# Editing an antibody Fv against an Archangium aromatase/cyclase

This site asks a binder to satisfy mixed chemistry. A helical stretch interleaves acidic, basic and greasy side chains, while nearby loops present an aromatic ring among polar groups. An antibody must cover the nonpolar patches without leaving charges buried and unpaired.

The target is an aromatase/cyclase from Archangium, possibly a single domain of it. All structures and binding outcomes here are predicted, and none is measured.

Target sequence: METSVKNEIVIKQSPDIVYRCCTQVESWPQVFPTCLEVKQNAVNGNTREVIMEMTVSNAFGTNTIRSHRHYEHERQHIQFKMLTVPPQFAGMHGTWSVEPCEGGSRLVVIHTFEPAQPTAQAREELKRNVYVNTDQVLTHLKAWAERN

Starting Fv: VH: QVQLQQSDAELVKPGASVKISCKASGYTFTFFAMHWAKQKPEQGLEWIGYINPADGETKYNEKFKGKATLTADKSSSTAYMQLNSLTSEDSAVYFCKRGALGHWGQGTTLTVSS VL: DIQMTQSPASLSVSVGETVTITCRASENVFRGLAWYQQKQGKSPQLLVYAARRLDDGVPSRFSGSGSGTQYSLKINSLQSEDFGSYYCQHSNGLPFTFGGGTRLEIK

The predicted pose of the binder on its target:
């Protein structure tokens, strides 16, 4: 049974700028203190399909993860699936969505995952950690997007 | 159930070294970093550092570099903290904890007697 | 290093009162802030994470708030089991420093 975590944040900035912050991942090491390195490369020349490789350092330690991201620019929507996961997970996928709202944008991030140890305790602990990490990422992204 | 069992209280002389253990059970040891903290009654809690048991990576609070050395043994699911060149300022309760927000060990009291 | 300044250092209150403890960071910690409760002779226990989210099993009389450099823990209608020490800790980069603590005592 998969577990989902939803995070959202309101950003006082246009949806186009917020979405750009979500896709220009090469800037992330200067924005997120947990992001040490990142790169993305198009799959077979299709810039809407990328393999992202990111090295993160957080409470789980330092991990290099690879993911496949699908960009739906017209909907300001990103689907992703992890190709490699930290050892606590058996798999993860999710979405990033930018929605216009009064005064700016609503950024919604959904992570859907299966714990490597599929127990109720592991699910609750990983939900908490995913929520915390994502909340902090979104809070940094908000500060970054609003500076423009 | 997650349990972190720390080694017994230690009474040591100044200048000695001590190695405090933290044996983990109830989860896969390599899945979470093991953090360590120091607590003195008058000074509260200080974060010492962590070790990632999967690959041995360590990060330290600068205040504790040279004082503390963190290691982990995957085969016994045990994390260790060695404290060197002990002084009375090192007398404290030391905790291990699983991850930044995880479970805490029961604490190990270290007394450095002059 | 991010310094965490916690106030008050101690507080003497009666059961039923409302208490607010504050934690100020020397720089923005981007809601990467947790609150711990520690009863005498025990290990710390998590109350609040991500500045405002209650850990499972924590009574709803506890609440966390704040952003940027200013964060608070509020305890409504204080109960006898709430006496002890409280600590904040940030998680916005190394080192993960703690606040100096607040001792909550029975008046």
């Amino acid at each position: 049974m998969e577990t989902s975590v939803k995070n959202e944040i309101v950003i006082k900035q246009s949806p186009d700028i917020v979405y750009r912050c979500c896709t220009q991942v090469e800037s992330w090491p200067q924005v997120f203190p947990t992001c040490l390195e990142v790169k993305q490369n198009a799959v077979n020349g299709n810039t809407r399909e990328v393999i992202m490789e990111m090295t993160v350092s957080n409470a789980f330690g330092t991990n290099t993860i690879r993911s496949h991201r699908h960009y739906e620019h017209e909907r300001q929507h990103i689907q992703f699936k992890m190709l490699t996961v930290p050892p606590q997970f058996a798999g993860m996928h999710g979405t990033w969505s930018v929605e216009p709202c009064e005064g700016g944008s609503r950024l919604v991030v959904i992570h859907t995952f299966e714990p490597a140890q599929p127990t109720a305790q592991a699910r609750e602990e990983l939900k908490r950690n995913v929520y915390v990490n994502t909340d902090q990422v979104l809070t940094h992204l908000k500060a970054w997007a609003e500076r423009n | 159930q997650v349990q972190l069992q720390q080694s017994d209280a230690e009474l040591v002389k100044p200048g000695a070294s001590v190695k405090i253990s933290c044996k983990a059970s109830g989860y896969t040891f390599t899945f979470f970093a093991m953090h360590w903290a120091k607590q003195k009654p008058e000074q509260g809690l200080e974060w010492i550092g962590y070790i990632n048991p999967a690959d041995g990576e360590t990060k330290y609070n600068e205040k504790f570099k040279g004082k503390a050395t963190l290691t982990a043994d995957k085969s016994s699911s045990t994390a260790y903290m060695q404290l060197n060149s002990l002084t009375s300022e090192d007398s404290a309760v030391y905790f291990c904890k699983r991850g930044a927000l995880g479970h805490w060990g029961q604490g190990t009291t270290l007394t450095v007697s002059s | 290093d991010i310094q965490m300044t916690q106030s008050p250092a101690s507080l003497s209150v009666s059961v039923g009162e409302t208490v607010t403890i504050t934690c100020r960071a020397s720089e923005n910690v981007f809601r990467g802030l947790a609150w711990y409760q520690q009863k005498q002779g025990k290990s710390p226990q998590l109350l609040v994470y991500a500045a405002r989210r209650l850990d499972d099993g924590v009574p709803s009389r506890f609440s966390g708030s704040g952003s940027g450099t200013q964060y608070s823990l509020k305890i409504n209608s204080l109960q006898s089991e709430d006496f002890g020490s409280y600590y904040c800790q940030h998680s916005n980069g190394l080192p993960f420093t703690f606040g100096g603590g607040t001792r909550l005592e029975i008046k």

Numbering runs sequentially along each chain and follows no antibody scheme. Binder residues are labelled VH or VL, and the others belong to the target.

## Design 1: VL aspartate 56 to serine

VL Asp56, in CDR-L2, sits close to the like-charged Glu124 of the target. With serine there, the Fv is predicted to bind more tightly and becomes the running best.

The serine makes no steady target contact, and VH Phe32 loses its packing on Gln88. The gain therefore probably comes from relieving repulsion between carboxylates.

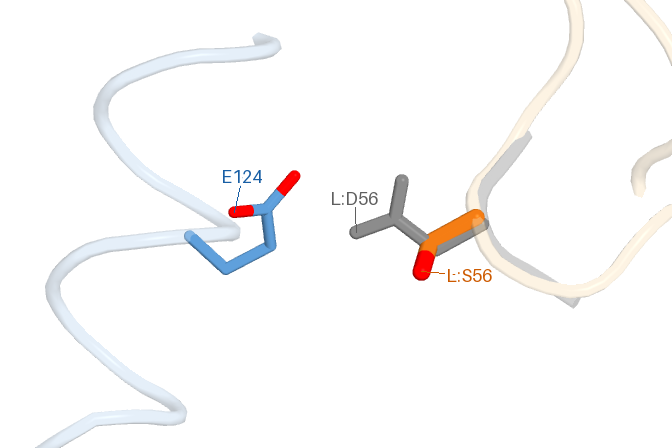
VL aspartate 56 to serine near Glu124, with the old side chain gray, the new one orange and the target blue. The close-ups each come from a single predicted structure, whose polar contacts are dashed; the text follows the consensus of the predictions, so the two can differ.

## Design 2: VL serine 91 to glycine

VL Ser91, in CDR-L3, only grazes Gln136. Glycine is predicted to impair binding, so serine stays.

The glycine has the same marginal contact, which leaves the result unexplained. Added loop flexibility is one possibility.

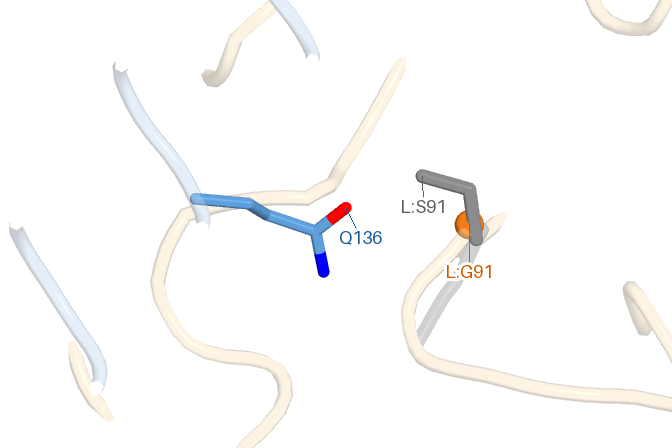
VL serine 91 to glycine beside Gln136.

## Design 3: VL phenylalanine 30 to leucine

VL Phe30, in CDR-L1, rests against Thr139 and His140 on the helix. The leucine variant is far less likely to bind, by the model, and is dropped.

No reliable bound arrangement emerges. Leucine is hydrophobic too, so the inference is that this patch needs the broad, flat face of a ring.

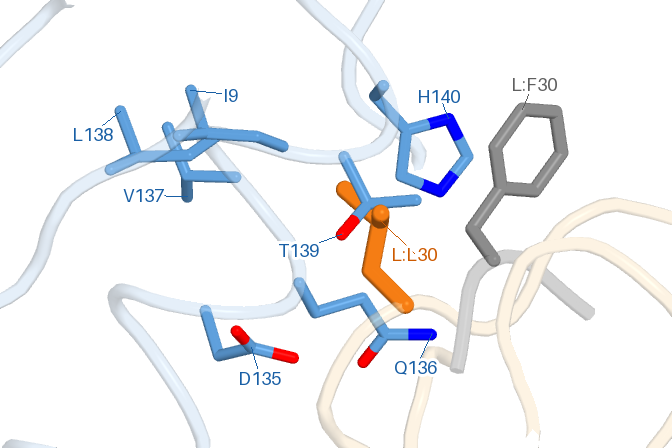
VL phenylalanine 30 to leucine, overlaid on the earlier pose, with Ile9 and the stretch from Asp135 to His140.

## Design 4: VH threonine 28 to aspartate

VH Thr28, in CDR-H1, hydrogen-bonds to Gln117 in a target loop. This design is predicted to bind more weakly, and threonine is retained.

Aspartate hardly reaches Gln117. It probably suits the spot less well because, unlike the hydroxyl, it cannot donate a hydrogen bond, and it brings a charge that is costly to desolvate.

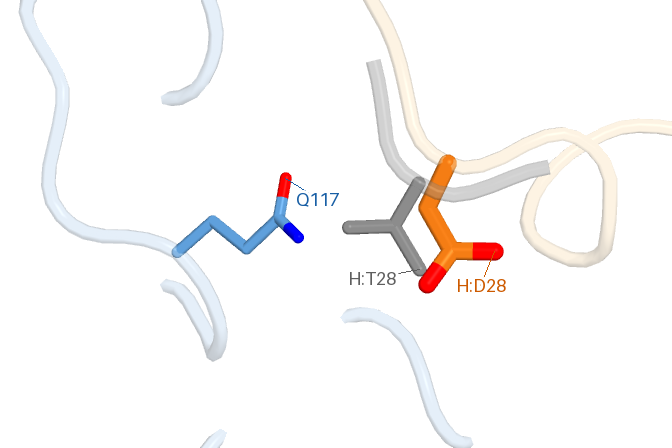
VH threonine 28 to aspartate next to Gln117.

## Design 5: VH glutamate 57 to methionine and VL arginine 31 to tyrosine

VH Glu57, in CDR-H2, hydrogen-bonds to the side chain and backbone of Thr62. VL Arg31, in CDR-L1, forms a salt bridge with Asp135 and a hydrogen bond with Thr139. Together the edits are predicted to impair binding severely, and neither is kept.

The model cannot place this Fv with confidence. Tyrosine cannot replace the charge pairing, and methionine is a poor hydrogen-bond partner, but the loss cannot be assigned to either edit alone.

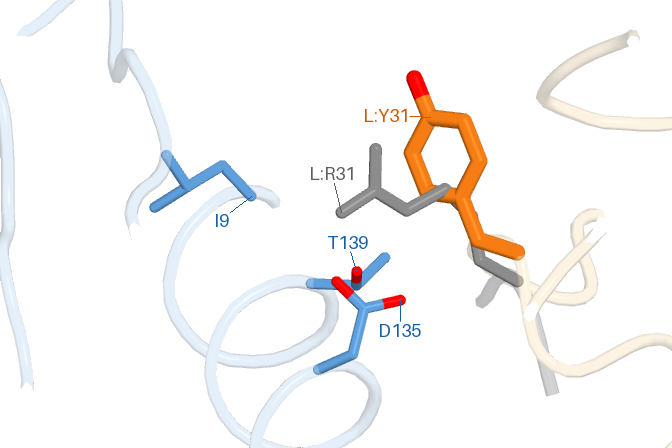
VL arginine 31 to tyrosine with Ile9, Asp135 and Thr139.

## Design 6: VL tyrosine 49 to asparagine

VL Tyr49, a framework residue bordering CDR-L2, lies against Arg128 and Val132. With asparagine, the Fv is predicted to bind much more weakly, so the running best stands.

There is no dependable pose to inspect. A small polar amide probably cannot cover the valine and the long arginine side chain as an aromatic ring does.

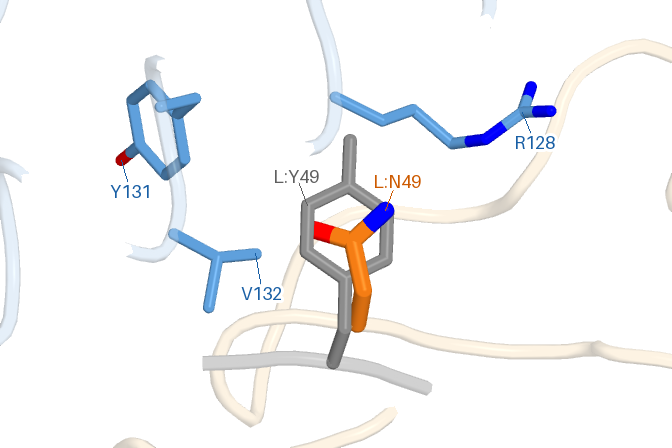
VL tyrosine 49 to asparagine with Arg128, Tyr131 and Val132.

## Design 7: VH glutamate 57 to tyrosine and VL glycine 32 to leucine

VH Glu57 bonds to Thr62, while VL Gly32, in CDR-L1, just brushes Gln136. By the model, this design is much less likely to bind, and both edits are discarded.

Its position on the target is uncertain. Leucine may crowd the helix where glycine leaves room, or tyrosine may fit poorly beside Thr62. The paired edits do not separate these explanations.

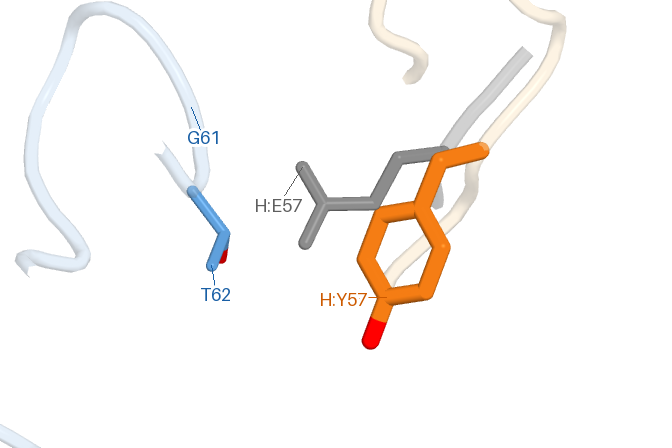
VH glutamate 57 to tyrosine, overlaid on the earlier pose, with Gly61 and Thr62.

## Design 8: VH alanine 54 to arginine

VH Ala54, in CDR-H2, has no lasting contact with the target. Arginine is predicted to improve binding and joins VL Ser56 in the running best.

It hydrogen-bonds to Asn63 and the backbone of Thr62, and packs against Pro87. Its length and hydrogen-bond donors apparently let it engage a strand and a loop that alanine cannot reach.

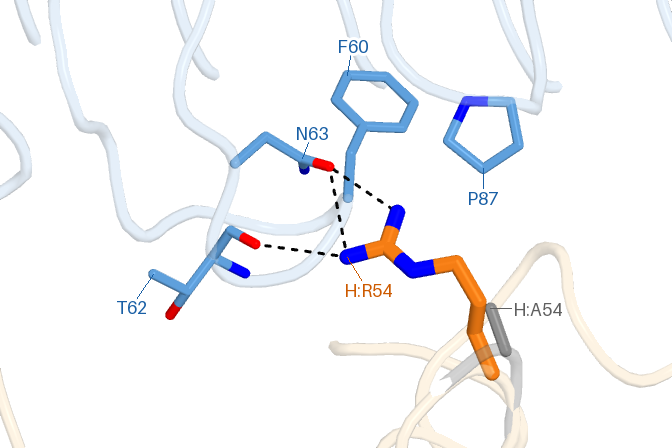
VH alanine 54 to arginine with Phe60, Thr62, Asn63 and Pro87.

## Design 9: VL arginine 53 to methionine

VL Arg53, in CDR-L2, leans on Tyr131. Methionine leaves predicted binding essentially unchanged and is not carried forward.

It packs on the same ring, while hydrogen bonds appear from VL Arg52 to Tyr131 and from VH Glu57 to the Thr62 backbone. A long side chain seems sufficient here, with or without charge.

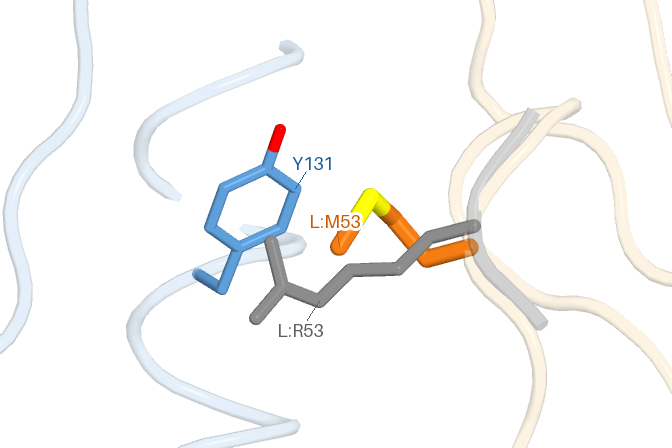
VL arginine 53 to methionine against Tyr131.

## Design 10: VL asparagine 92 to glutamate

VL Asn92, in CDR-L3, hydrogen-bonds to Gln136 and His140. The glutamate design is more likely to bind, by the model, and takes over as the running best.

Its partners are the same, so the contacts alone do not explain the gain. A carboxylate may accept stronger hydrogen bonds, or the longer side chain may offer better geometry.

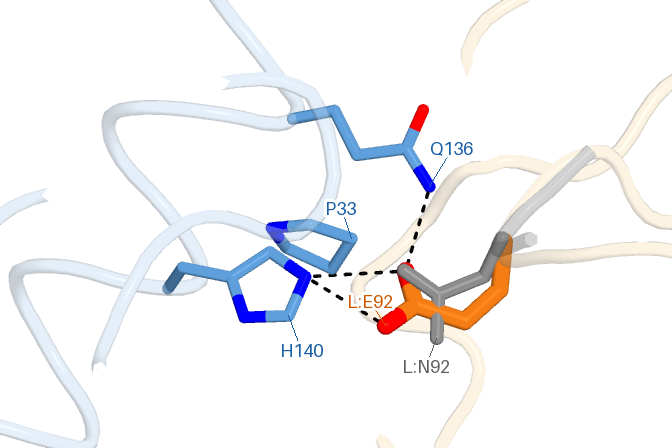
VL asparagine 92 to glutamate with Pro33, Gln136 and His140.

## Design 11: VH glycine 99 to asparagine

VH Gly99, in CDR-H3, makes no consistent target contact. The edit is predicted to improve binding and is carried forward.

Asparagine packs against Phe60. VH Phe32 also gains packing on Gln88, Glu125 and Leu126, although VH Phe31 loses a backbone hydrogen bond to Gln88. The added side chain plausibly fills a gap and helps seat the neighbouring loop.

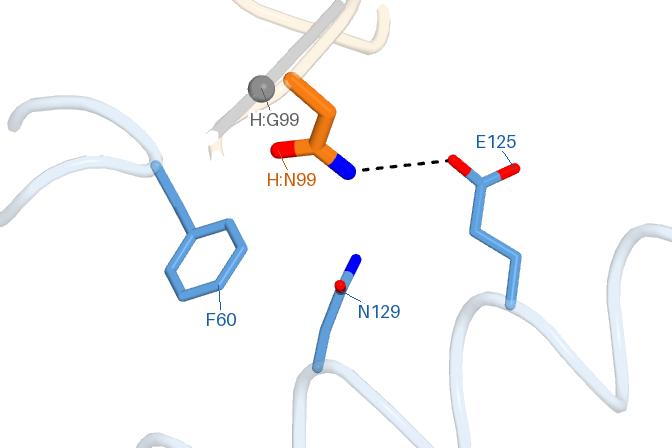
VH glycine 99 to asparagine with Phe60, Glu125 and Asn129.

## Design 12: VH alanine 33 to proline and VH alanine 100 to phenylalanine

In the running best, VH Ala33 in CDR-H1 and VH Ala100 in CDR-H3 each make only glancing contact with Ala59. The edited Fv is predicted to bind more tightly, and both edits are kept.

The proline packs on Phe60, and the phenylalanine on Ala59 and Phe60. VH Arg54 regains packing on Pro87, while VH Tyr50 loses its hydrogen bond to the Asn58 backbone. Fuller burial of the hydrophobic loop is the likely benefit, though neither edit can be credited separately.

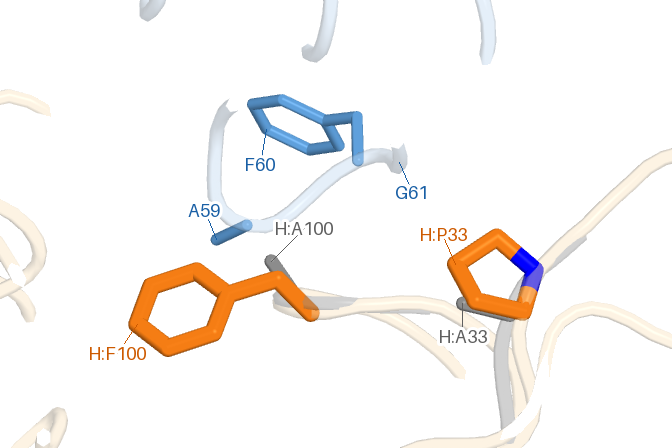
VH alanine 33 to proline and VH alanine 100 to phenylalanine with Ala59, Phe60 and Gly61.

## Design 13: VH glutamate 57 to aspartate

VH Glu57 still hydrogen-bonds to Thr62 and its backbone. The aspartate variant is about as likely to bind, by the model, so glutamate remains.

The shorter side chain scarcely meets Thr62, suggesting that those bonds are dispensable in this background. The large predicted losses in designs 5 and 7 could therefore reflect the accompanying VL edits, or the bulk and missing charge at VH position 57.

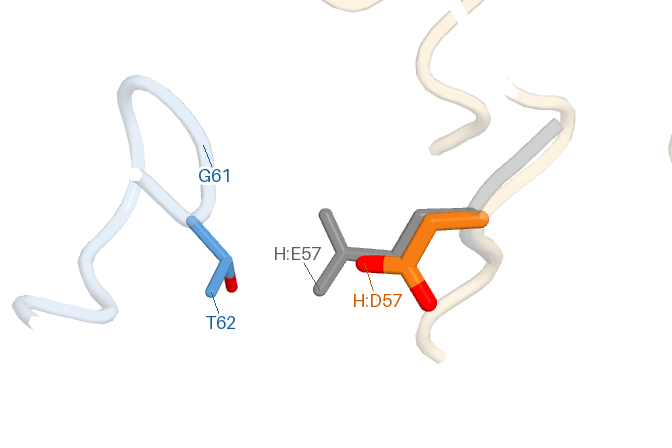
VH glutamate 57 to aspartate beside Gly61 and Thr62.

## Design 14: VH phenylalanine 31 to tyrosine

VH Phe31, in CDR-H1, nestles against Pro87, Gln88, Ala116 and Gln117. Predicted binding holds roughly level with tyrosine, and the edit is not adopted.

The new ring touches the same residues. Its hydroxyl appears to be tolerated without adding anything useful.

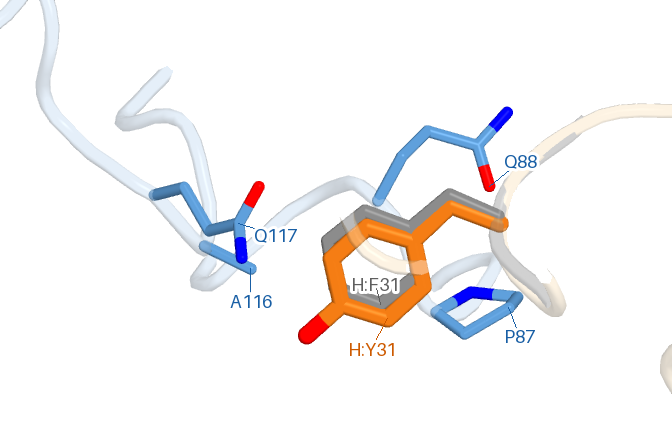
VH phenylalanine 31 to tyrosine among Pro87, Gln88, Ala116 and Gln117.

## Design 15: VL tyrosine 49 to phenylalanine

VL Tyr49 now packs on Tyr131 as well as Arg128 and Val132. Phenylalanine is predicted to bind about equally well, and tyrosine stays.

The packing is preserved. Taken with the asparagine in design 6, this suggests that the ring matters and the hydroxyl contributes little.

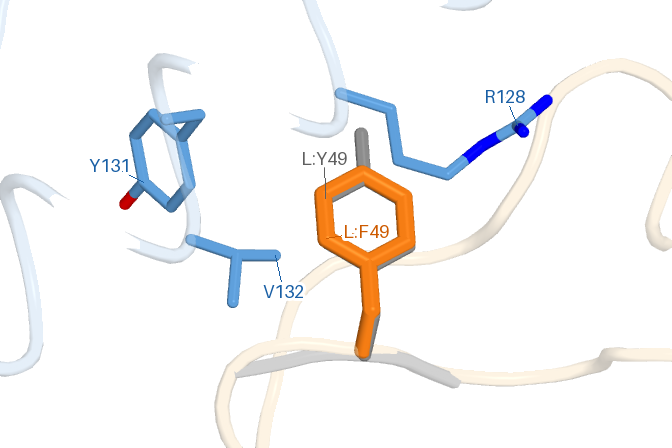
VL tyrosine 49 to phenylalanine against Arg128, Tyr131 and Val132.

## The resulting Fv

Design 12 is the overall best, carrying VH Pro33, Arg54, Asn99 and Phe100 with VL Ser56 and Glu92. It is far more likely to bind than the starting Fv, by the model, and its interface is predicted with confidence.

Final Fv: VH: QVQLQQSDAELVKPGASVKISCKASGYTFTFFPMHWAKQKPEQGLEWIGYINPRDGETKYNEKFKGKATLTADKSSSTAYMQLNSLTSEDSAVYFCKRNFLGHWGQGTTLTVSS VL: DIQMTQSPASLSVSVGETVTITCRASENVFRGLAWYQQKQGKSPQLLVYAARRLDSGVPSRFSGSGSGTQYSLKINSLQSEDFGSYYCQHSEGLPFTFGGGTRLEIK

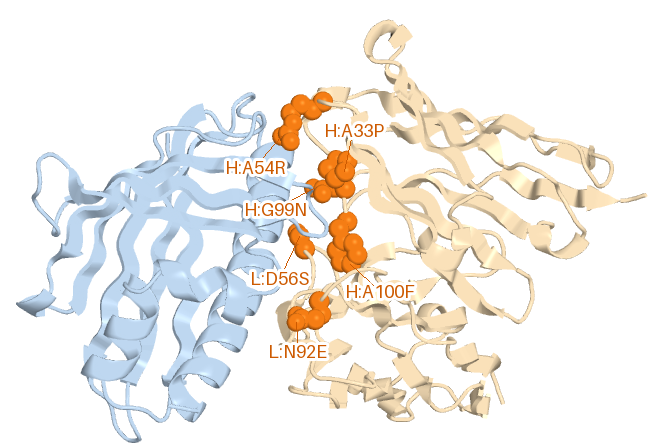
The final complex, with the target pale blue, the binder pale orange and side chains that differ from the start as orange spheres.

## What this target wants from a binder

Along the helix, the predictions favor aromatic rings at VL position 30, against Thr139 and His140, and VL position 49, over Arg128, Tyr131 and Val132. They also favor glutamate at VL position 92 facing Gln136 and His140. The modelled interface retains salt bridges from VL Arg31 to Asp135, VL Asp55 to Arg128 and VH Arg98 to Glu125, though none is tested alone.

Around the loops and strand, they favor enclosing Ala59 and Phe60 with VH Pro33 and Phe100 together, alongside VH Asn99, which in the final model also hydrogen-bonds to Glu125 and Asn129. A long donor, VH Arg54, suits Thr62 and Asn63, and the hydroxyl of VH Thr28 suits Gln117. There is latitude for phenylalanine or tyrosine at VH 31 and VL 49, either acid at VH 57, and arginine or methionine at VL 53.

The predictions disfavor an acid facing Glu124, aspartate at VH 28, glycine at VL 91 and the smaller, non-aromatic replacements tried at VL 30 and 49. Bulky, uncharged residues at VH 57 and VL 31 or 32 warrant caution, although that evidence comes only from paired edits.